Stepwise swaps in a nanobody against Acinetobacter TsaB

Target, tRNA threonylcarbamoyladenosine biosynthesis protein TsaB: MKLLALESANEQCSVSLINDSQELYFQLDERAKAQTQTILPLTEQALLQTATQLADLTAIAFSRGPGSFSGVRINAAVTQALAWSQDLPVIPVSSLQALAQAAYRLTGLQQVTAVLDARMQEVYIANFCMDDHGIMQAIDEEKLLNYEQATAYCKYKPVGSGSELIKPEHIDSSNISTQISSVIKIQATAQDIAMIARMRAVQQDWVAAEHALPVYLRDDAWKKIPEQGKSN

Starting nanobody, numbered sequentially along the chain: QVQLVESGGGLVQAGGSLRLSCGASGTTSSIYRMGWYRQASGKQRELVASISRRGRKIYADSVKGRFTISRDNAKNTVYLQMNSLKPEDTAVYYCKAQTSRPNYSTTYWGQGTQVTVSS

Backbone model:
Amino acid sequence: MKLLALESANEQCSVSLINDSQELYFQLDERAKAQTQTILPLTEQALLQTATQLADLTAIAFSRGPGSFSGVRINAAVTQALAWSQDLPVIPVSSLQALAQAAYRLTGLQQVTAVLDARMQEVYIANFCMDDHGIMQAIDEEKLLNYEQATAYCKYKPVGSGSELIKPEHIDSSNISTQISSVIKIQATAQDIAMIARMRAVQQDWVAAEHALPVYLRDDAWKKIPEQGKSN
Amino acid sequence: QVQLVESGGGLVQAGGSLRLSCGASGTTSSIYRMGWYRQASGKQRELVASISRRGRKIYADSVKGRFTISRDNAKNTVYLQMNSLKPEDTAVYYCKAQTSRPNYSTTYWGQGTQVTVSS
Repeated sequence: MKLLALESANEQCSVSLINDSQELYFQLDERAKAQTQTILPLTEQALLQTATQLADLTAIAFSRGPGSFSGVRINAAVTQALAWSQDLPVIPVSSLQALAQAAYRLTGLQQVTAVLDARMQEVYIANFCMDDHGIMQAIDEEKLLNYEQATAYCKYKPVGSGSELIKPEHIDSSNISTQISSVIKIQATAQDIAMIARMRAVQQDWVAAEHALPVYLRDDAWKKIPEQGKSN
Repeated sequence: QVQLVESGGGLVQAGGSLRLSCGASGTTSSIYRMGWYRQASGKQRELVASISRRGRKIYADSVKGRFTISRDNAKNTVYLQMNSLKPEDTAVYYCKAQTSRPNYSTTYWGQGTQVTVSS
């Protein structure tokens, strides 16, 4: 089972190619705002270096958001085009779930609150606990909340670009994993997308290529395209 | 809401053939993959074959060259032609349909049809 995973919903861009649980390729481009210039070259390198044809893939996974407006759109568009060309199914992965999975990978925390800076003094937020298969699962809805509402919504150690924008009470810092999570940058990569997608692909929990679409938690984001895209 | 109706199962001698049919009804425009799974007594359900709306086929290794999946999109029907049947092919055969919506899918199963291959 070969899976290609694409991550560009945050400020970074990465590609992972796995065969079952084995990583065959991973590259991360840390340059800010490189998503348009890098996701396709990284994808091409992944296929070439592993001697893999698009038609050999079982599915393509991508971070569907929430996240950078340009980044989620580029990620979905590239995923659709690649998947459509070979009639491949697609696995849309929540950016908040991927962030929670990265927190586990980097720190060992099994309960986190994933928090992304959504600008305009708001955050994207959901609470996560690890399941029996080692996958972080949301225990509540993904929401767009202001800092005060998000602080009240936060149940576990906050992680991600928005974590310092909220002020939850009573985070015990005596645990080594909690201390590590406060001093390292935790950000989702295509490795985290691939890990989540592998378990979903076993269940054939996927969609048609034309349904590889961004999720916008601002209700009218897709209706106000010119105003949302001007600063990019 | 999708309903699946299977037919064509039965008893056949080893080396024989059967053709399974599965008709879909309801909100069928959202179906993008259909296929066949089987469950032998005491075993887990396993993929036999699946076909996408555009005709991409997947077969289990155990049936390659013997079984052929096909699809009639106008009738929302999937077929499994089973040739050179072996006793090991004895199982309940289930039709599966997957619908697709933006970022979401739902799986539907038929009730199953028994295939018995005698030696």

All structures and binding outcomes here are predicted by computation, and none is measured.

1. Once the binder's serine 52 to lysine, serine 100 to threonine and serine 105 to glycine swaps are made, it is predicted to bind far more loosely. In the baseline, the starting design, Ser52 hydrogen-bonds to target Asp87, Ser100 to target His211 and the Ala208 backbone, and Ser105 to the target Trp206 backbone. The variant cannot be placed reliably, and no single swap can be blamed. The baseline stands.

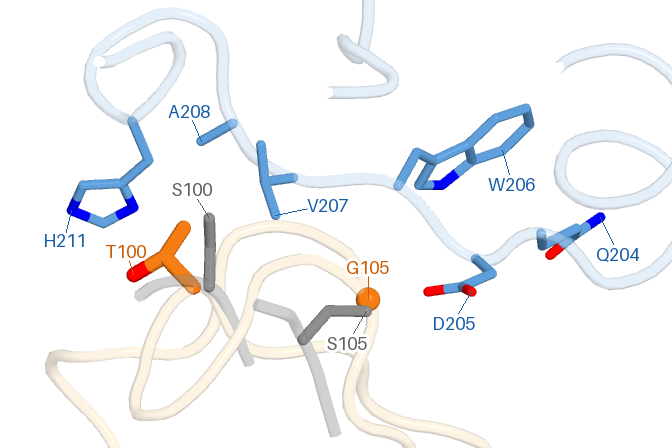
Serine 100 to threonine and serine 105 to glycine, overlaid on the earlier pose, with old side chains gray, new ones orange and target residues, including Trp206, Ala208 and His211, blue. In every panel, a dashed line is a polar contact in that particular model; the text follows the consensus of the predictions, so the two can differ.

2. Upon swapping serine 100 to valine, the complex is predicted to form far less readily. Binder Ser100 lies against target Val207 and Ala208 while making its hydrogen bonds. Valine removes the hydroxyl and adds a branch, either of which might spoil this close fit, though no dependable pose shows which. Serine is retained.

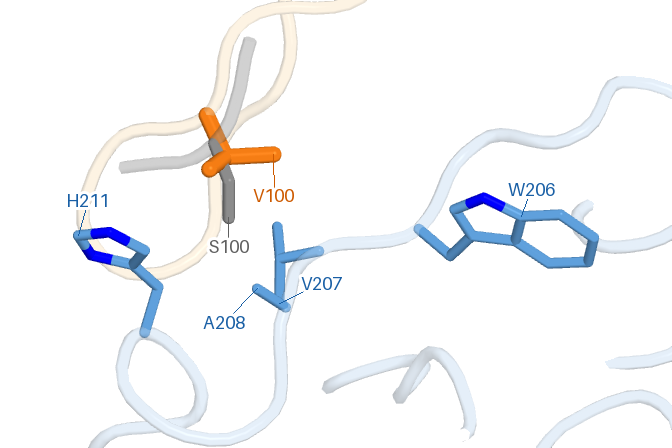
Serine 100 to valine, with target Val207, Ala208 and His211.

3. The modelled interface after asparagine 103 to tryptophan and serine 105 to arginine is far less stable. Binder Asn103 rests on target Pro92 and bonds to the His211 and Leu213 backbone, while binder Ser105 bonds to the same target loop. The variant finds no convincing placement. Larger side chains may not fit here, but their effects are not separated. Both are dropped.

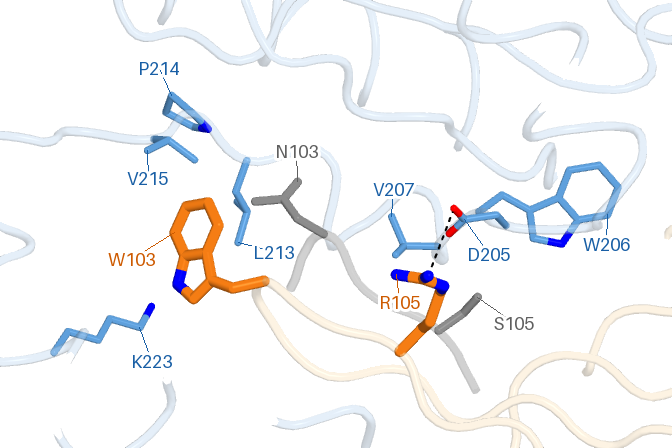
Asparagine 103 to tryptophan and serine 105 to arginine, with target Asp205, Trp206 and Leu213.

4. The model says tyrosine 32 to phenylalanine strengthens the interface. Binder Tyr32 hydrogen-bonds to target Trp206 and lies against Val207 and Ala208, whereas Phe32 packs against all three. This largely nonpolar patch appears to suit a plain ring better than a hydroxylated one. Elsewhere, binder Arg54 gains a backbone hydrogen bond to target Asp87, and binder Asn103 loses its bond to target Leu213. Phe32 enters the baseline.

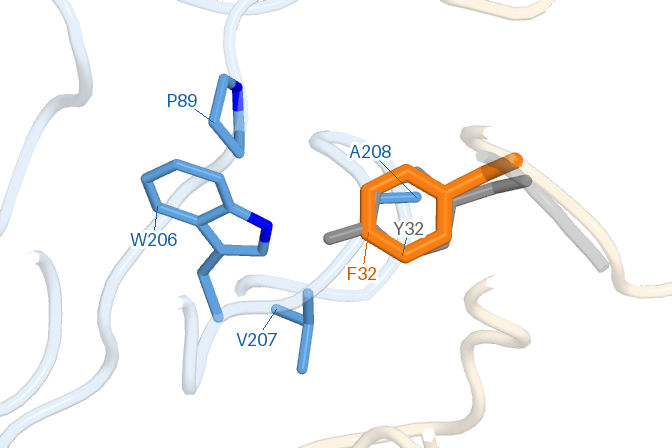
Tyrosine 32 to phenylalanine, with target Pro89, Trp206, Val207 and Ala208.

5. The net prediction for arginine 33 to threonine with glutamine 98 to asparagine is improved binding. Binder Arg33 only grazes the target, whereas Thr33 hydrogen-bonds to target Trp206. Binder Gln98 bonds to target Trp206 and the Gln204 backbone, and Asn98 bonds to the Trp206 backbone instead. Target Gln204 exchanges binder Tyr37 and Lys96 for Ser50 as its partner, Lys96 bonds to the target Gln203 backbone, and binder Phe32 reaches target Pro89. Shorter polar side chains may let the surfaces settle together, though neither swap can be credited alone. Both are carried forward.

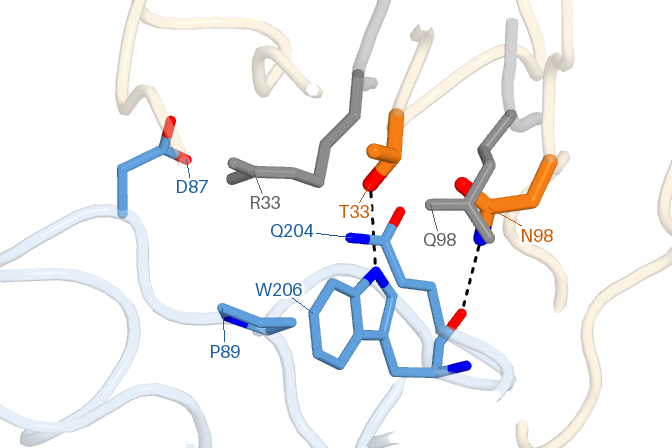
Arginine 33 to threonine and glutamine 98 to asparagine, with target Gln204 and Trp206.

6. Once asparagine 98 to tyrosine is introduced, the binder is expected to hold the target far more loosely. Tyr98 gives up the bond to the target Trp206 backbone to lean on and hydrogen-bond to target Gln204. Binder Phe32 and Thr33 also lose their hold on Trp206, suggesting that the bulky ring displaces its neighbours at a cost that new contacts do not repay. Asn98 stays.

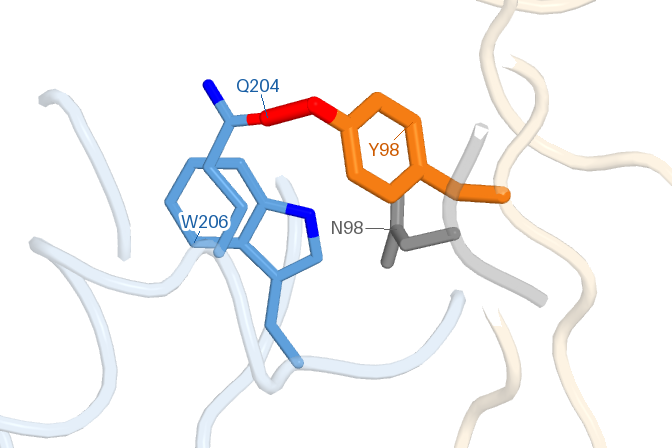
Asparagine 98 to tyrosine, with target Gln204 and Trp206.

7. Upon swapping asparagine 103 to aspartate, the complex is predicted to form less readily. In the current baseline, binder Asn103 touches target Pro92 and Leu213 and bonds to the backbone at His211 and, once again, Leu213. Asp103 trades these contacts for a salt bridge to target Arg64. Since the two side chains are similar in size, the charge or the lost amide donor is the likely cause. The swap is discarded.

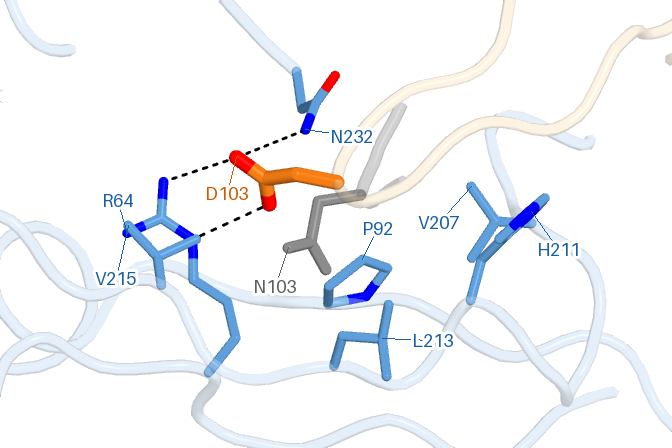
Asparagine 103 to aspartate, with target Arg64, Pro92, His211 and Leu213.

8. The modelled interface after serine 29 to aspartate is about as stable as before. Neither residue makes a lasting contact with the target, which probably explains why the added charge matters little. The baseline is unchanged.

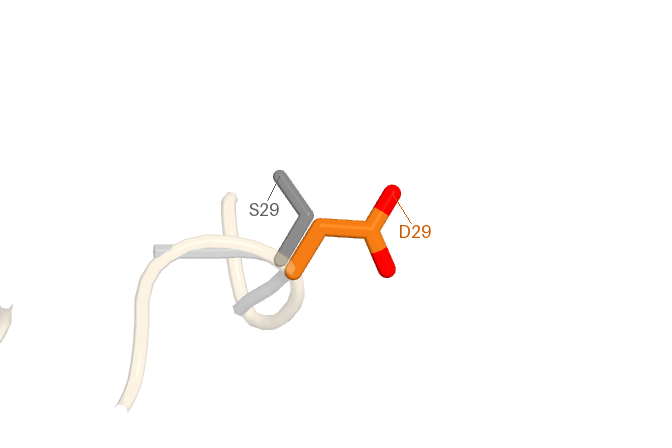
Serine 29 to aspartate, with no target residue near enough to draw.

9. The model says isoleucine 58 to leucine leaves the interface essentially intact. Both isomers merely brush target Thr58 and Gln204, so moving the branch seems to matter little, although binder Arg56 stops resting on target Asp87. Isoleucine is kept.

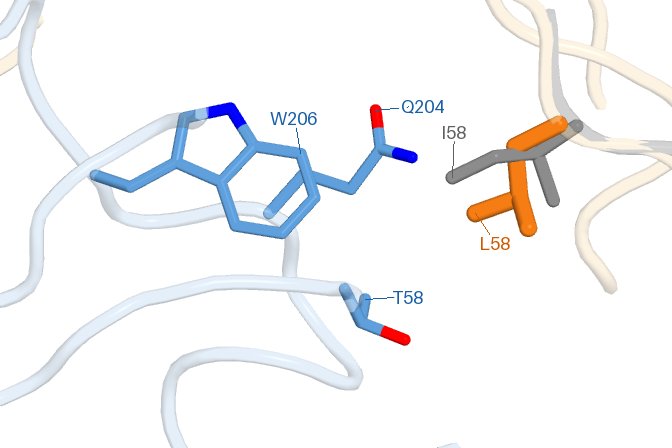
Isoleucine 58 to leucine, with target Thr58, Gln204 and Trp206.

10. The net prediction for serine 52 to lysine alone is poorer binding. Binder Ser52 hydrogen-bonds to target Asp87. Despite its complementary charge, Lys52 forms no salt bridge there and lies against target Pro89 and Trp206, while binder Ser100 loses its packing against target Ala208. Lysine is probably too long to replace the hydroxyl, and it is not kept.

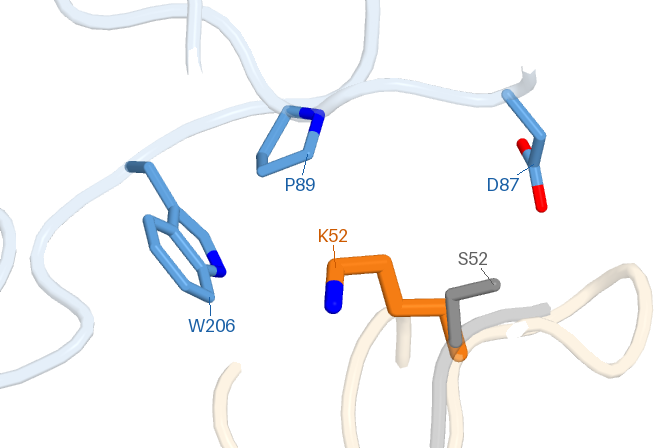
Serine 52 to lysine, with target Asp87, Pro89 and Trp206.

11. Once asparagine 98 to serine is introduced, the binder is predicted to bind more loosely. Binder Asn98 bonds to the target Trp206 backbone, but Ser98 only skims target Gln204. Taken with step 6, this suggests a need for polar reach without much bulk. The baseline stands.

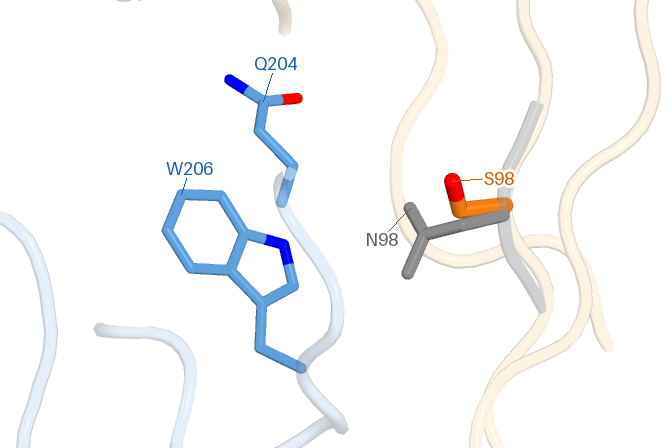
Asparagine 98 to serine, with target Gln204 and Trp206.

12. Upon swapping arginine 101 to leucine, the complex is expected to form about as readily. Binder Arg101 makes only glancing contact with target Val207 and His211. Leu101 bonds to His211 through its own backbone, so the side chain seems to contribute little. Arginine remains.

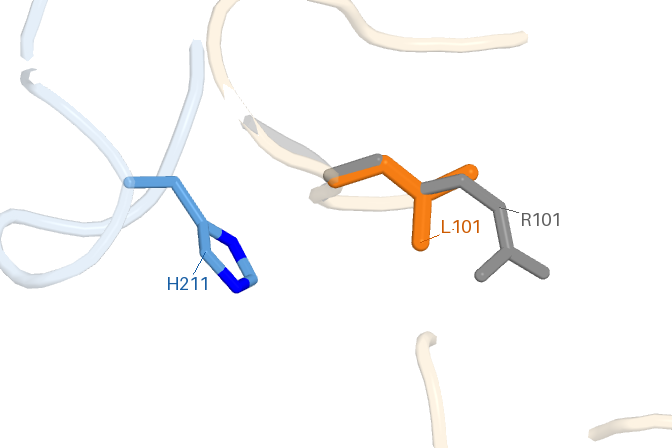
Arginine 101 to leucine, with target His211.

13. The modelled interface after arginine 54 to tyrosine is roughly as stable as the baseline. Binder Tyr54 keeps the packing and backbone hydrogen bond with target Asp87, but loses the salt bridge to it and the bond to the target Trp84 backbone. Those two contacts therefore appear dispensable. The swap is not carried forward.

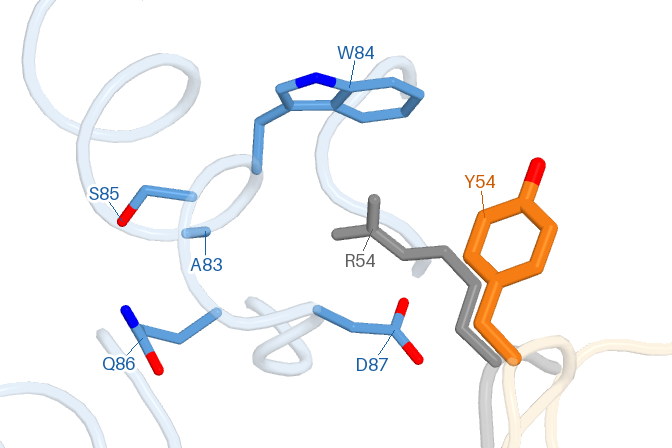
Arginine 54 to tyrosine, with target Trp84, Gln86 and Asp87.

14. The model says serine 30 to glycine, serine 52 to threonine and threonine 99 to arginine together strengthen the interface. Binder Thr52 preserves the hydrogen bond to target Asp87. Binder position 30 has no persistent contact before or after, and Arg99 has none where Thr99 grazed target Trp206. Binder Ser105 gains a bond to target Asp205, while binder Ser100 loses packing against target Ala208. These contacts do not clearly explain the gain or single out a swap. All three join the baseline.

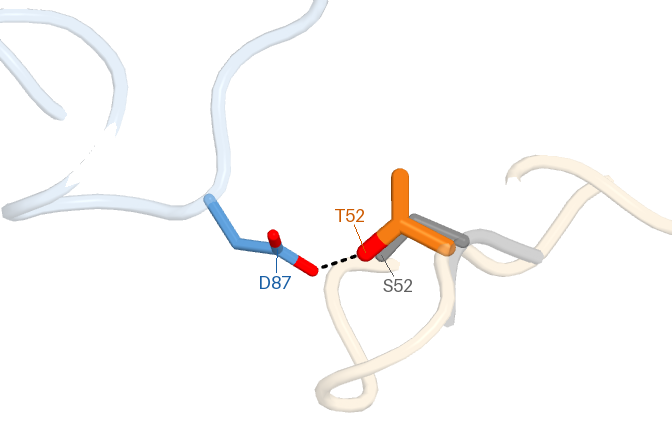
Serine 52 to threonine, with target Asp87.

15. The net prediction for threonine 33 to phenylalanine, arginine 54 to asparagine and arginine 56 to tyrosine is much poorer binding. Binder Phe33 replaces the hydrogen bond to target Trp206 with packing against it and Gln204. Binder Asn54 loses the salt bridge to target Asp87, which binder Arg53 takes up, and bonds to the target Gln86 backbone. Binder Tyr56 engages target Thr58 in place of the Ala55 and Leu57 backbone. Binder Thr52 and Ser105 also lose their bonds to target Asp87 and Asp205, respectively. The disrupted polar network may explain the decline, but no swap is isolated, and none is kept.

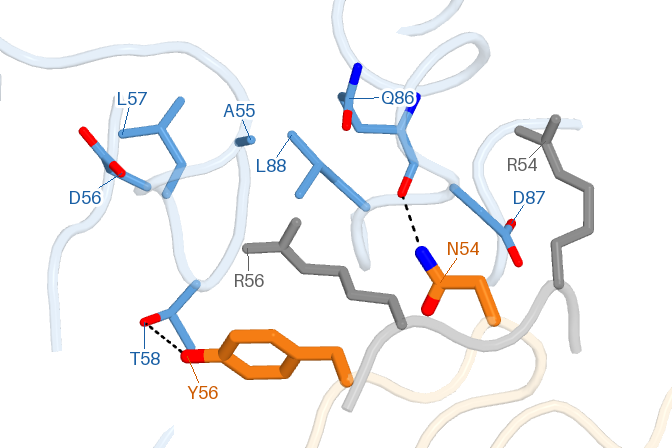
Arginine 54 to asparagine and arginine 56 to tyrosine, with target Ala55, Leu57, Thr58, Gln86 and Asp87.

The best design is that of step 14, carrying Gly30, Phe32, Thr33, Thr52, Asn98 and Arg99. It is predicted to bind far better than the start, with a confidently modelled interface.

Final sequence: QVQLVESGGGLVQAGGSLRLSCGASGTTSGIFTMGWYRQASGKQRELVASITRRGRKIYADSVKGRFTISRDNAKNTVYLQMNSLKPEDTAVYYCKANRSRPNYSTTYWGQGTQVTVSS

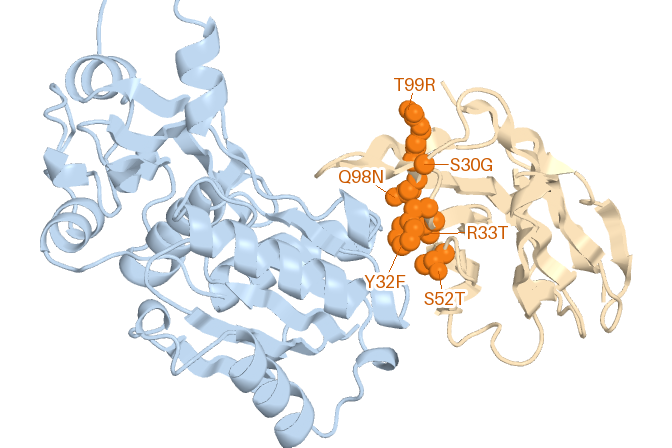
The final complex, with the target pale blue, the binder pale orange and side chains that differ from the start as orange spheres.

The predictions favor a binder that fits closely along target residues Gln203 to Leu213, often bonding to their backbone, while also holding target Asp87. On the binder, this means a nonpolar ring at 32, short polar side chains at 33 and 98 (threonine and asparagine, introduced together), a small hydroxyl residue at 52, serine at 100 and a neutral amide at 103. Binder Arg53, paired with target Glu210, also lines the interface, as do binder Ser50, Arg56, Lys96, Pro102 and Ser105, though none is varied alone. Binder positions 29, 54, 58 and 101 tolerate the single swaps tried. The predictions disfavor lysine at 52, tyrosine or serine at 98, valine at 100 and aspartate at 103, even where the swap brings new packing or a salt bridge.